Student: The target is a PIN domain-containing protein from the Terrabacteria group, possibly just one domain of it: MTLVNKPARPAITTKDYELAAEFFNTCRRNGVQGSNTDFLICAVAHRRGYSIYTTDKDFENFRSYIPVVLY

The starting minibinder has 94 residues: SEEERARLERLREEAEAELAELRAARDALEEPDDELDDLIEMFESAIAEIEEAIRSPKKVYLIRPGDVEPIEVDPDFFKFFLAILRRRARRYLA

Predicted starting complex, target first:
Amino acid sequence: MTLVNKPARPAITTKDYELAAEFFNTCRRNGVQGSNTDFLICAVAHRRGYSIYTTDKDFENFRSYIPVVLY
Amino acid sequence: SEEERARLERLREEAEAELAELRAARDALEEPDDELDDLIEMFESAIAEIEEAIRSPKKVYLIRPGDVEPIEVDPDFFKFFLAILRRRARRYLA
């Protein structure tokens, strides 16, 4: 199932949103809370090979269950 | 922007109506449904995030050698995310 891509969005694709939803569900099933914004960041970073720079300590909690690389 | 705010408020209102339908569906069940419970929680989280984005747009930075990229949380982010949730929720929504 695929959303229509938007040519005006430079960095975020439909697959990023789909992966973010999967990350949200995975963490939530394991008792780890995070926002949809957090998981979109994780999805974009993972699919593009970026590390994440943030002061939000919640990202350390995600690393146990989804592929997060912190800067 | 005022256009982005108006779009966010419309998305919030639509998501709240759908959340009410999902909660009614849950209340009608005699046994818990884990998928429905997950969807309700995801809608609740999305609504709270839309409300926060209306008050305080935010950016986060992604880093690789030679590049730093912000991510903006805007109306299209929520539109597409909600569409994915609605697809999963179809059998529970009228």
């Amino acid at each position: 199932m695929t959303l229509v891509n938007k040519p005006a969005r430079p960095a975020i694709t439909t697959k990023d949103y789909e992966l973010a939803a999967e990350f949200f569900n995975t963490c939530r099933r394991n008792g780890v809370q995070g926002s949809n914004t957090d998981f979109l960041i994780c999805a974009v970073a993972h699919r593009r090979g970026y590390s994440i720079y943030t002061t939000d300590k919640d990202f350390e909690n995600f690393r146990s269950y989804i592929p997060v690389v912190l800067y | 922007s005022e256009e982005e705010r108006a779009r966010l408020e419309r998305l919030r209102e639509e998501a709240e109506a759908e959340l009410a339908e999902l909660r009614a569906a849950r209340d009608a069940l005699e046994e818990p449904d884990d998928e429905l419970d997950d969807l309700i929680e995801m809608f609740e989280s999305a609504i709270a995030e839309i409300e926060e984005a209306i008050r305080s747009p935010k950016k986060v930075y992604l880093i690789r050698p030679g590049d730093v990229e912000p991510i903006e949380v805007d109306p299209d982010f929520f539109k597409f995310f909600l569409a994915i949730l609605r697809r999963r929720a179809r059998r529970y929504l009228a």

What is the site like?

Tutor: The target offers helical residues such as Y17, E18, F24, R28, N36, T37 and I41, a strand from S51 to Y53, and a loop around P7 to P10. The starting binder has no reliable placement there. All structures and binding effects here are computed predictions, not laboratory measurements.

Student: The first variant puts E49W in the binder's second helix and L62F in its first strand, with no known contacts to lose. Is it better, worse or the same for predicted binding?

Tutor: Worse, by prediction. Both side chains grow, but with neither design reliably placed, contacts cannot explain why.

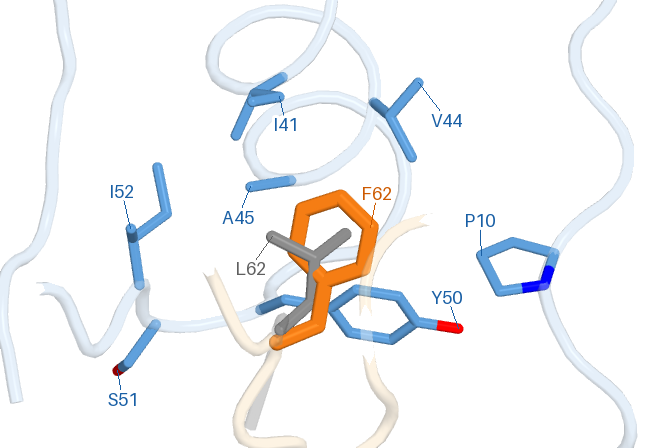
Binder mutation L62F near target V44, A45, Y50 and I52, with the old side chain gray, the new one orange and target residues blue. Each close-up shows one of several predicted models, with close polar atoms joined by dashes; the discussion ignores those that don't recur across predictions.

Student: Does A83Q, in the binder's third helix and also without known contacts, weaken the modelled interaction?

Tutor: No, the predicted interaction is essentially unaffected. The glutamine finds no lasting partner on the target, and the starting design stays.

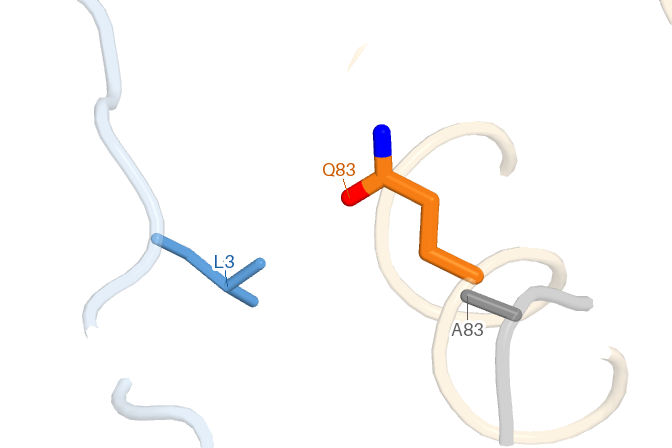
Binder mutation A83Q with target L3.

Student: F77N replaces a ring of uncertain placement in that same helix. Is it expected to leave binding intact?

Tutor: No, it is predicted to impair binding. Losing a hydrophobic side chain may matter, though there is still no dependable structure to judge from.

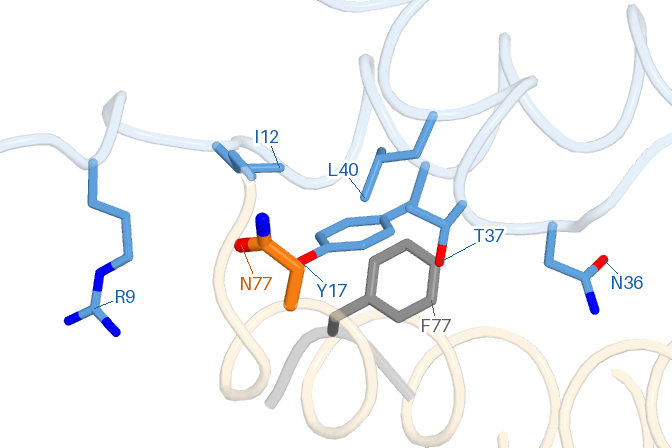
Binder mutation F77N near target I12, T37 and L40.

Student: Y61L and F81L replace rings in the binder's first strand and third helix, neither with established contacts. Is this variant predicted to hold on as well as before?

Tutor: Yes, and even better in the model, so it becomes the best design so far. The binder now has a defined position. Its L61 packs against target Y53 and shares a backbone hydrogen bond with it, while its L81 rests on target Y17 and N36. Leucines may fit more easily than rings, but neither mutation can be credited alone.

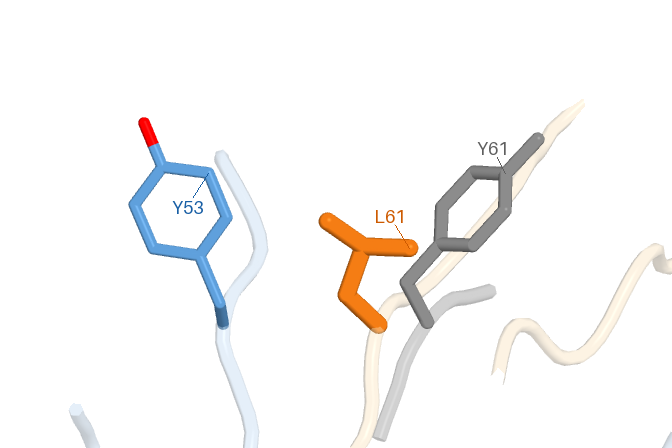
Binder mutation Y61L with target Y53.

Student: Next are D38E, L61F, E69D and L85T. Binder D38 grazes target R28, L61 pairs with target Y53, E69 lies on target P10 and Y50, and L85 has no steady partner. Would these be expected to raise or lower binding?

Tutor: Lower it, the prediction suggests. Binder F61 keeps the pairing, but E38, D69 and T85 make no lasting contact. Binder L62 also leaves target A45 and I52, so a shift along the strand may outweigh new packing on target I41.

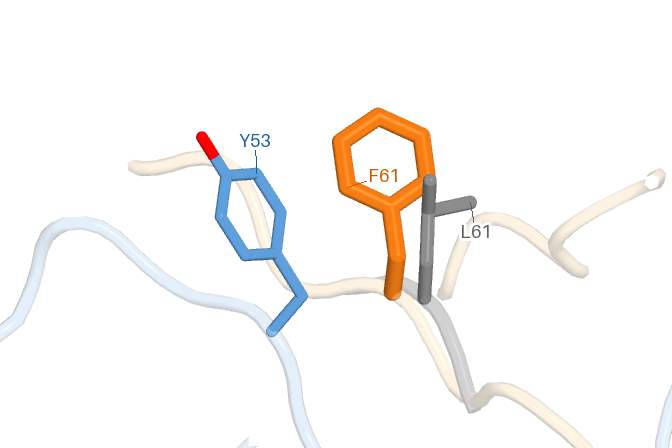
Binder mutation L61F with target Y53.

Student: What about E49I with L62I? Binder E49 hydrogen-bonds to target N36 and T37, including their backbone, and L62 nestles among target V44, A45, Y50 and I52. Better, worse or the same?

Tutor: Far worse, as computed, with no reliable placement left. Isoleucine cannot make glutamate's side-chain hydrogen bonds, and it branches closer to the backbone than leucine. Either change could be responsible.

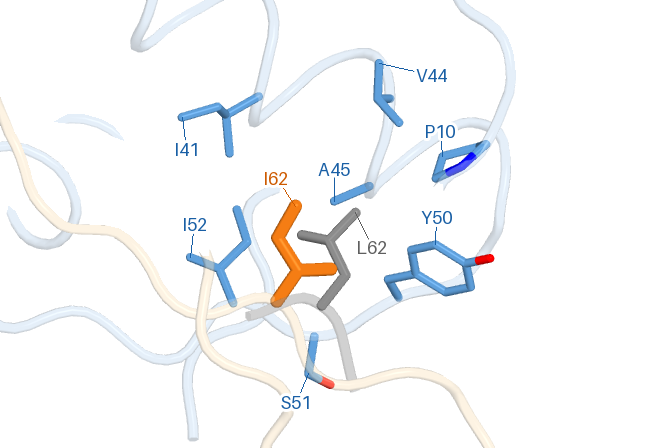
Binder mutation L62I near target V44, A45, Y50 and I52.

Student: Binder I63 pairs backbones with target S51 and leans on target Y53 and Y71. Does I63K weaken the computed interaction?

Tutor: Yes, the predicted interaction weakens, and the placement becomes uncertain. In this design, isoleucine's packing or its preference for strands may help steady the pairing.

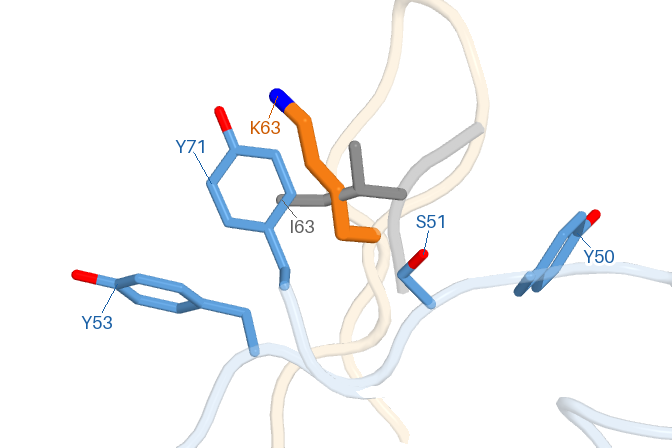
Binder mutation I63K near target S51, Y53 and Y71.

Student: Do E13R, M42Q and S45E leave modelled binding intact? Binder E13 has no regular partner, M42 touches target A21 and hydrogen-bonds to target N36 through backbone, and S45 brushes target S35 and N36.

Tutor: No, they impair predicted binding, and no clear arrangement emerges. Replacing methionine with a polar residue may cost hydrophobic packing, but the mutations cannot be separated.

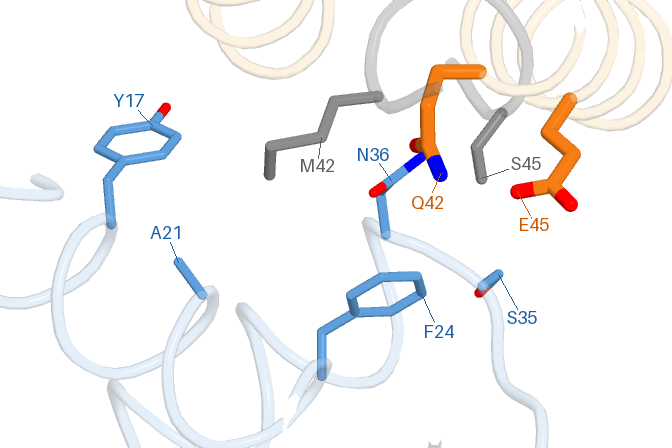
Binder mutations M42Q and S45E near target A21, F24, S35 and N36.

Student: Now E41A, K58L, E69A and D74Y. Binder E41 forms a salt bridge with target R28, K58 with target D38 and D56, and D74 with target R9, while E69 lies on target P10 and Y50. Is this variant expected to hold on as well?

Tutor: No, it is modelled to hold on far less well, without a dependable position. Stripping the charge from three salt-bridging residues is a plausible cause.

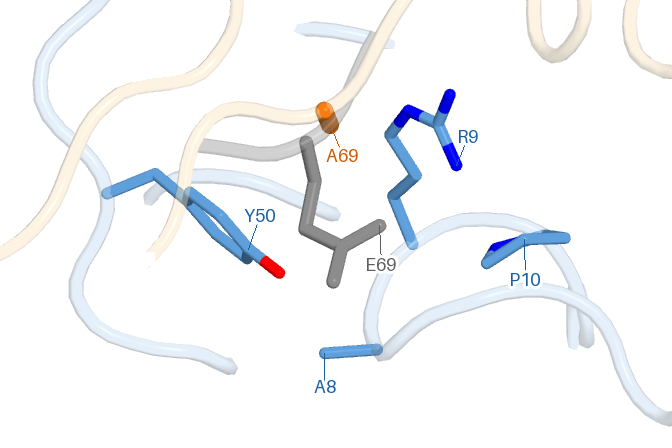
Binder mutation E69A near target P10 and Y50.

Student: Would E13R, S45E, L61Y and V68I be predicted to raise or lower binding? Binder L61 pairs with target Y53, S45 skims target S35 and N36, and the other two touch nothing consistently.

Tutor: They are expected to lower it. Binder Y61 keeps the pairing, E45 only brushes the target around F24 and Q33 to N36, and R13 and I68 find no partners. These contacts don't explain the drop.

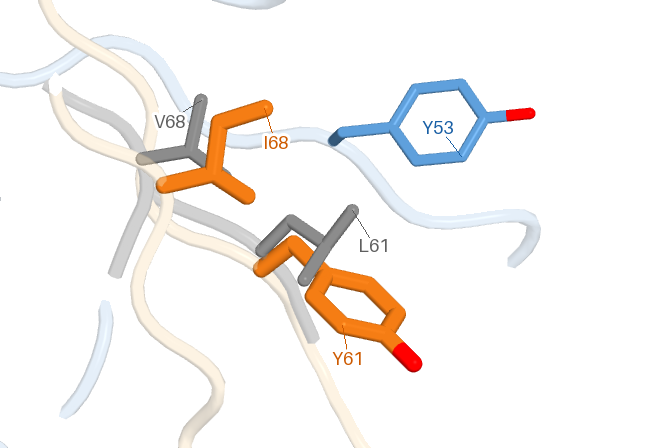
Binder mutations L61Y and V68I with target Y53.

Student: Take D38E, L61Y, D74S and I84M. In that order, the old residues graze target R28, pair with Y53, bridge to R9 and pack against Y17. Better, worse or the same?

Tutor: Predicted to be worse, with uncertain placement. Serine cannot keep the salt bridge. Every variant returning a ring to binder position 61 has also fared worse, though always alongside other mutations.

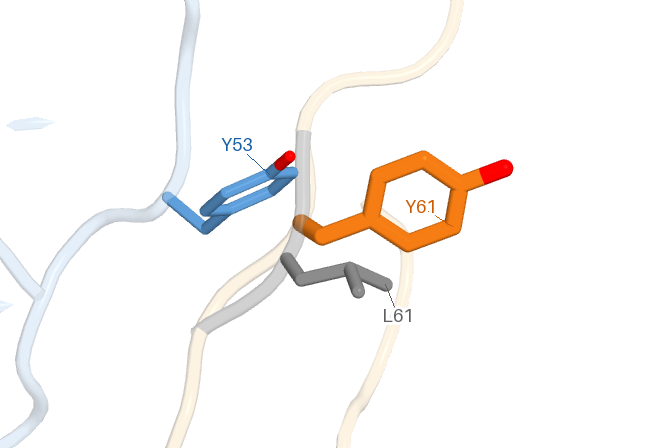
Binder mutation L61Y with target Y53.

Student: Do K58G and F77V weaken the modelled interaction? Binder K58 bridges to target D38 and D56, and F77 covers target I12, T37 and L40.

Tutor: Yes, greatly, according to the prediction, and the binder loses its defined position. Glycine removes the charge, and valine may be too short for that largely hydrophobic patch.

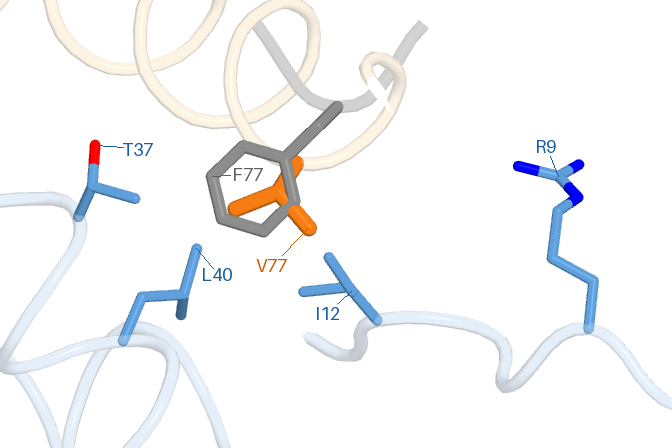
Binder mutation F77V near target I12, T37 and L40.

Student: Is E69A by itself expected to leave binding intact? That binder glutamate lies against target P10 and Y50.

Tutor: Yes, and it improves predicted binding, giving a new best design so far. Alanine keeps both contacts. Binder R64 gains target G49 and F80 gains target T13, although M42 loses its hydrogen bond to target N36. A small nonpolar residue probably suits those two rings better than a charge does, and the earlier variant containing E69A likely suffered from its other mutations.

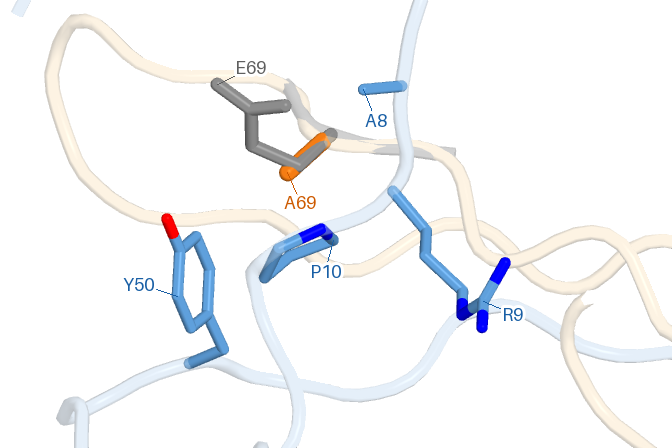
Binder mutation E69A with target P10 and Y50.

Student: Binder P70, in the second strand, only skims target A8, R9 and P10. Is the P70I variant predicted to hold on as well?

Tutor: Yes, and even better in the model, so it is carried forward. Isoleucine packs against target P7 and forms a backbone hydrogen bond with target A8, plausibly because it has the backbone NH that proline lacks. Binder D38 gains a salt bridge to target R28, while D74 loses its bridge to target R9.

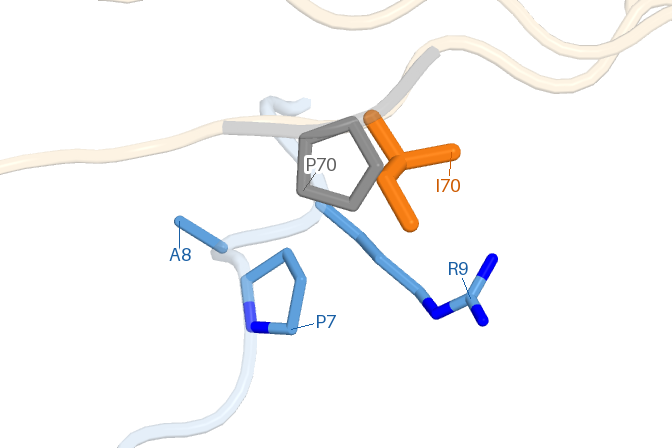
Binder mutation P70I with target P7, A8 and R9.

Student: Would L61M, R64K, I70L and F77M be expected to raise or lower binding? Binder L61 pairs with target Y53, and R64 hydrogen-bonds to target Y50 and the R48 backbone. Binder I70 meets target P7 and A8, and F77 covers target I12, T37 and L40.

Tutor: Raise it, by prediction, and all four are kept. Binder M61 and L70 preserve the backbone bonds, with L70 adding target R9. Binder K64 retains the bond to target R48 and packing on Y50. Binder M77 trades target I12 for Y17, and F78 reaches target T37. Flexible side chains may settle in more easily, but no single mutation stands out.

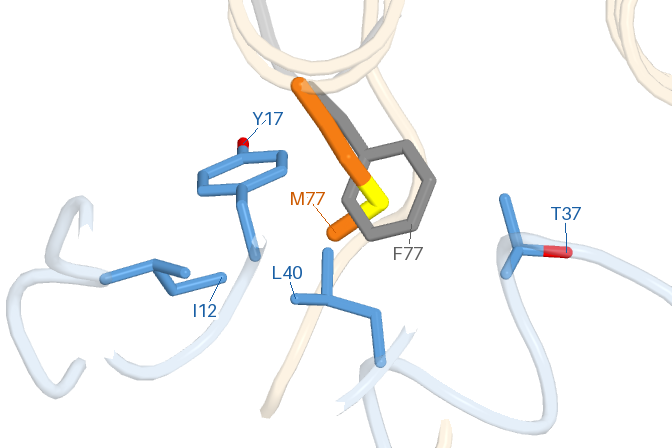
Binder mutation F77M with target I12, Y17, T37 and L40.

Student: Consider L62Y, L70F and E72A. Binder L62 sits among target A45, Y50 and I52, L70 lies along target P7 to R9, and E72 bridges to target R9. Better, worse or the same?

Tutor: Far worse by prediction, with no trustworthy placement. The rings may crowd the strands, and alanine gives up the salt bridge.

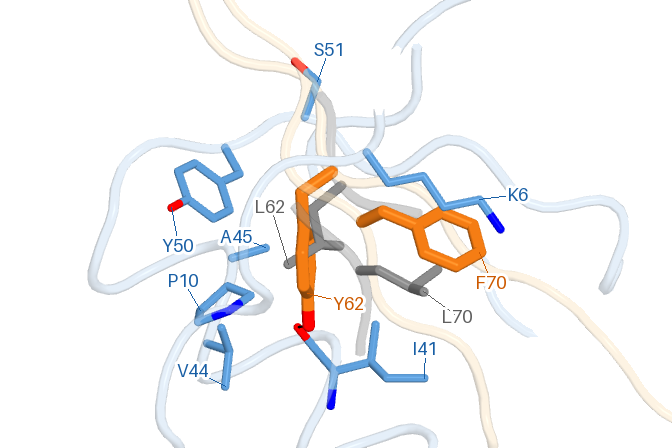
Binder mutations L62Y and L70F near target P10, V44, A45 and Y50.

Student: Do A46L, I71N and F78A weaken the computed interaction? Binder A46 brushes target N36, I71 packs against target I41 and V44, and F78 rests on target T37.

Tutor: Yes, the modelled interaction weakens sharply, leaving the placement unclear. Two hydrophobic contacts are probably lost, and leucine may not fit where alanine did.

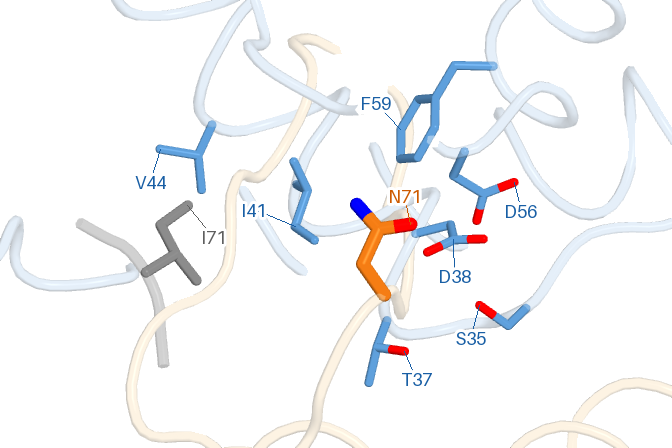
Binder mutation I71N, laid onto the earlier design's pose, near target I41 and V44.

Student: Are V68P and L81F expected to leave binding intact? Binder V68 now meets target P7 and pairs with A8, while L81 touches target Y17 and N36.

Tutor: No, they severely impair predicted binding. Binder P68 keeps its contacts and F81 even adds target A20 and L40, but M77 loses target Y17 and D67 loses target Y50. The ring may displace its neighbour, or proline may strain the strand.

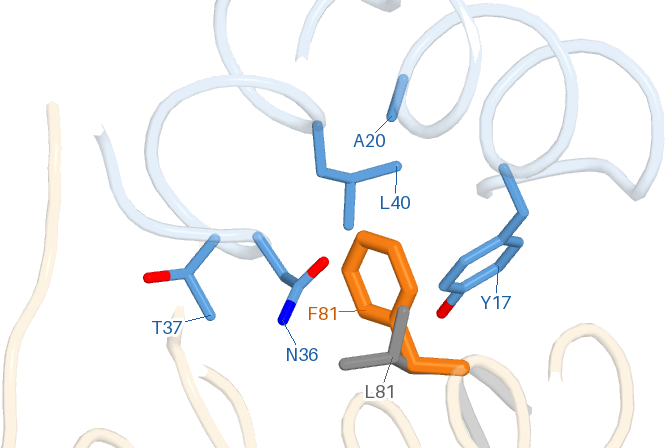
Binder mutation L81F with target Y17, A20, N36 and L40.

Student: What about I63K, I71V and L85F? Binder I63 pairs with target S51 and leans on Y53 and Y71, I71 touches target I41 and V44, and L85 has no steady partner. Is this variant predicted to hold on as well?

Tutor: Yes, and even better, as computed, so these are kept. Binder K63 preserves those contacts, V71 retains target I41, and F85 reaches target N36. Binder I84 and R88 both gain target E18, though M77 leaves target Y17. Since I63K alone fared worse earlier, its effect may depend on context, or the other mutations may outweigh it.

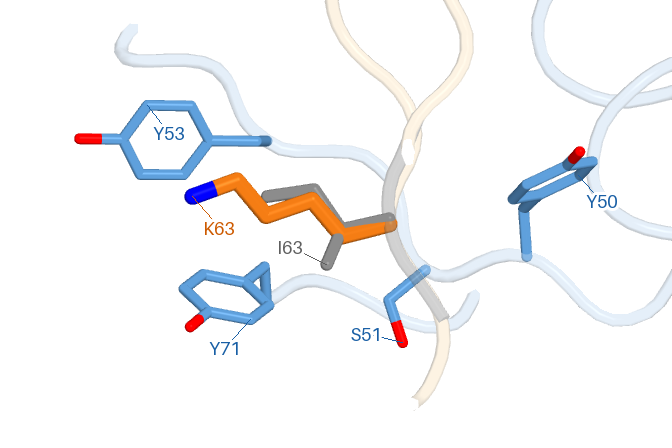
Binder mutation I63K with target S51, Y53 and Y71.

Student: Which design is best overall?

Tutor: That last variant, predicted to bind far better than the start and with a confidently modelled interface: SEEERARLERLREEAEAELAELRAARDALEEPDDELDDLIEMFESAIAEIEEAIRSPKKVMLKKPGDVALVEVDPDMFKFLLAIFRRRARRYLA

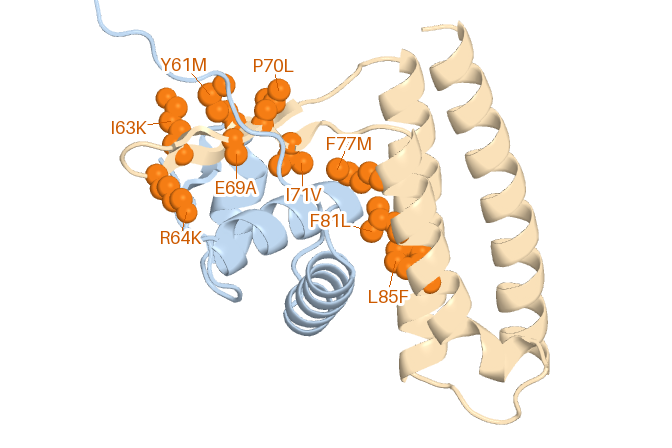
The final complex, with the target pale blue, the binder pale orange and side chains that differ from the start as orange spheres.

Student: So what does this target want from a binder?

Tutor: The predictions favor backbone pairing, from binder positions 61 and 63 to target Y53 and S51, and from 68 and 70 to target A8. The best-supported choices, each tested singly, are alanine at 69 against target P10 and Y50, and a branched hydrophobic residue instead of proline at 70.

Evidence from combined mutations favors leucine or methionine at binder 61, leucine at 62 and 81, and hydrophobic side chains at 71, 77 and 78 over target I41, L40 and T37. Around these, binder E49 hydrogen-bonds to target N36 and T37. Acids at binder 38, 41 and 72 meet target R28 and R9, while bases at 58, 87 and 88 meet target D38, E18 and E22.

The predictions argue against rings at binder 61, 62, 70 and 81, short or polar residues at 77, and removing several salt bridges together. Extra contacts alone do not guarantee better predicted binding.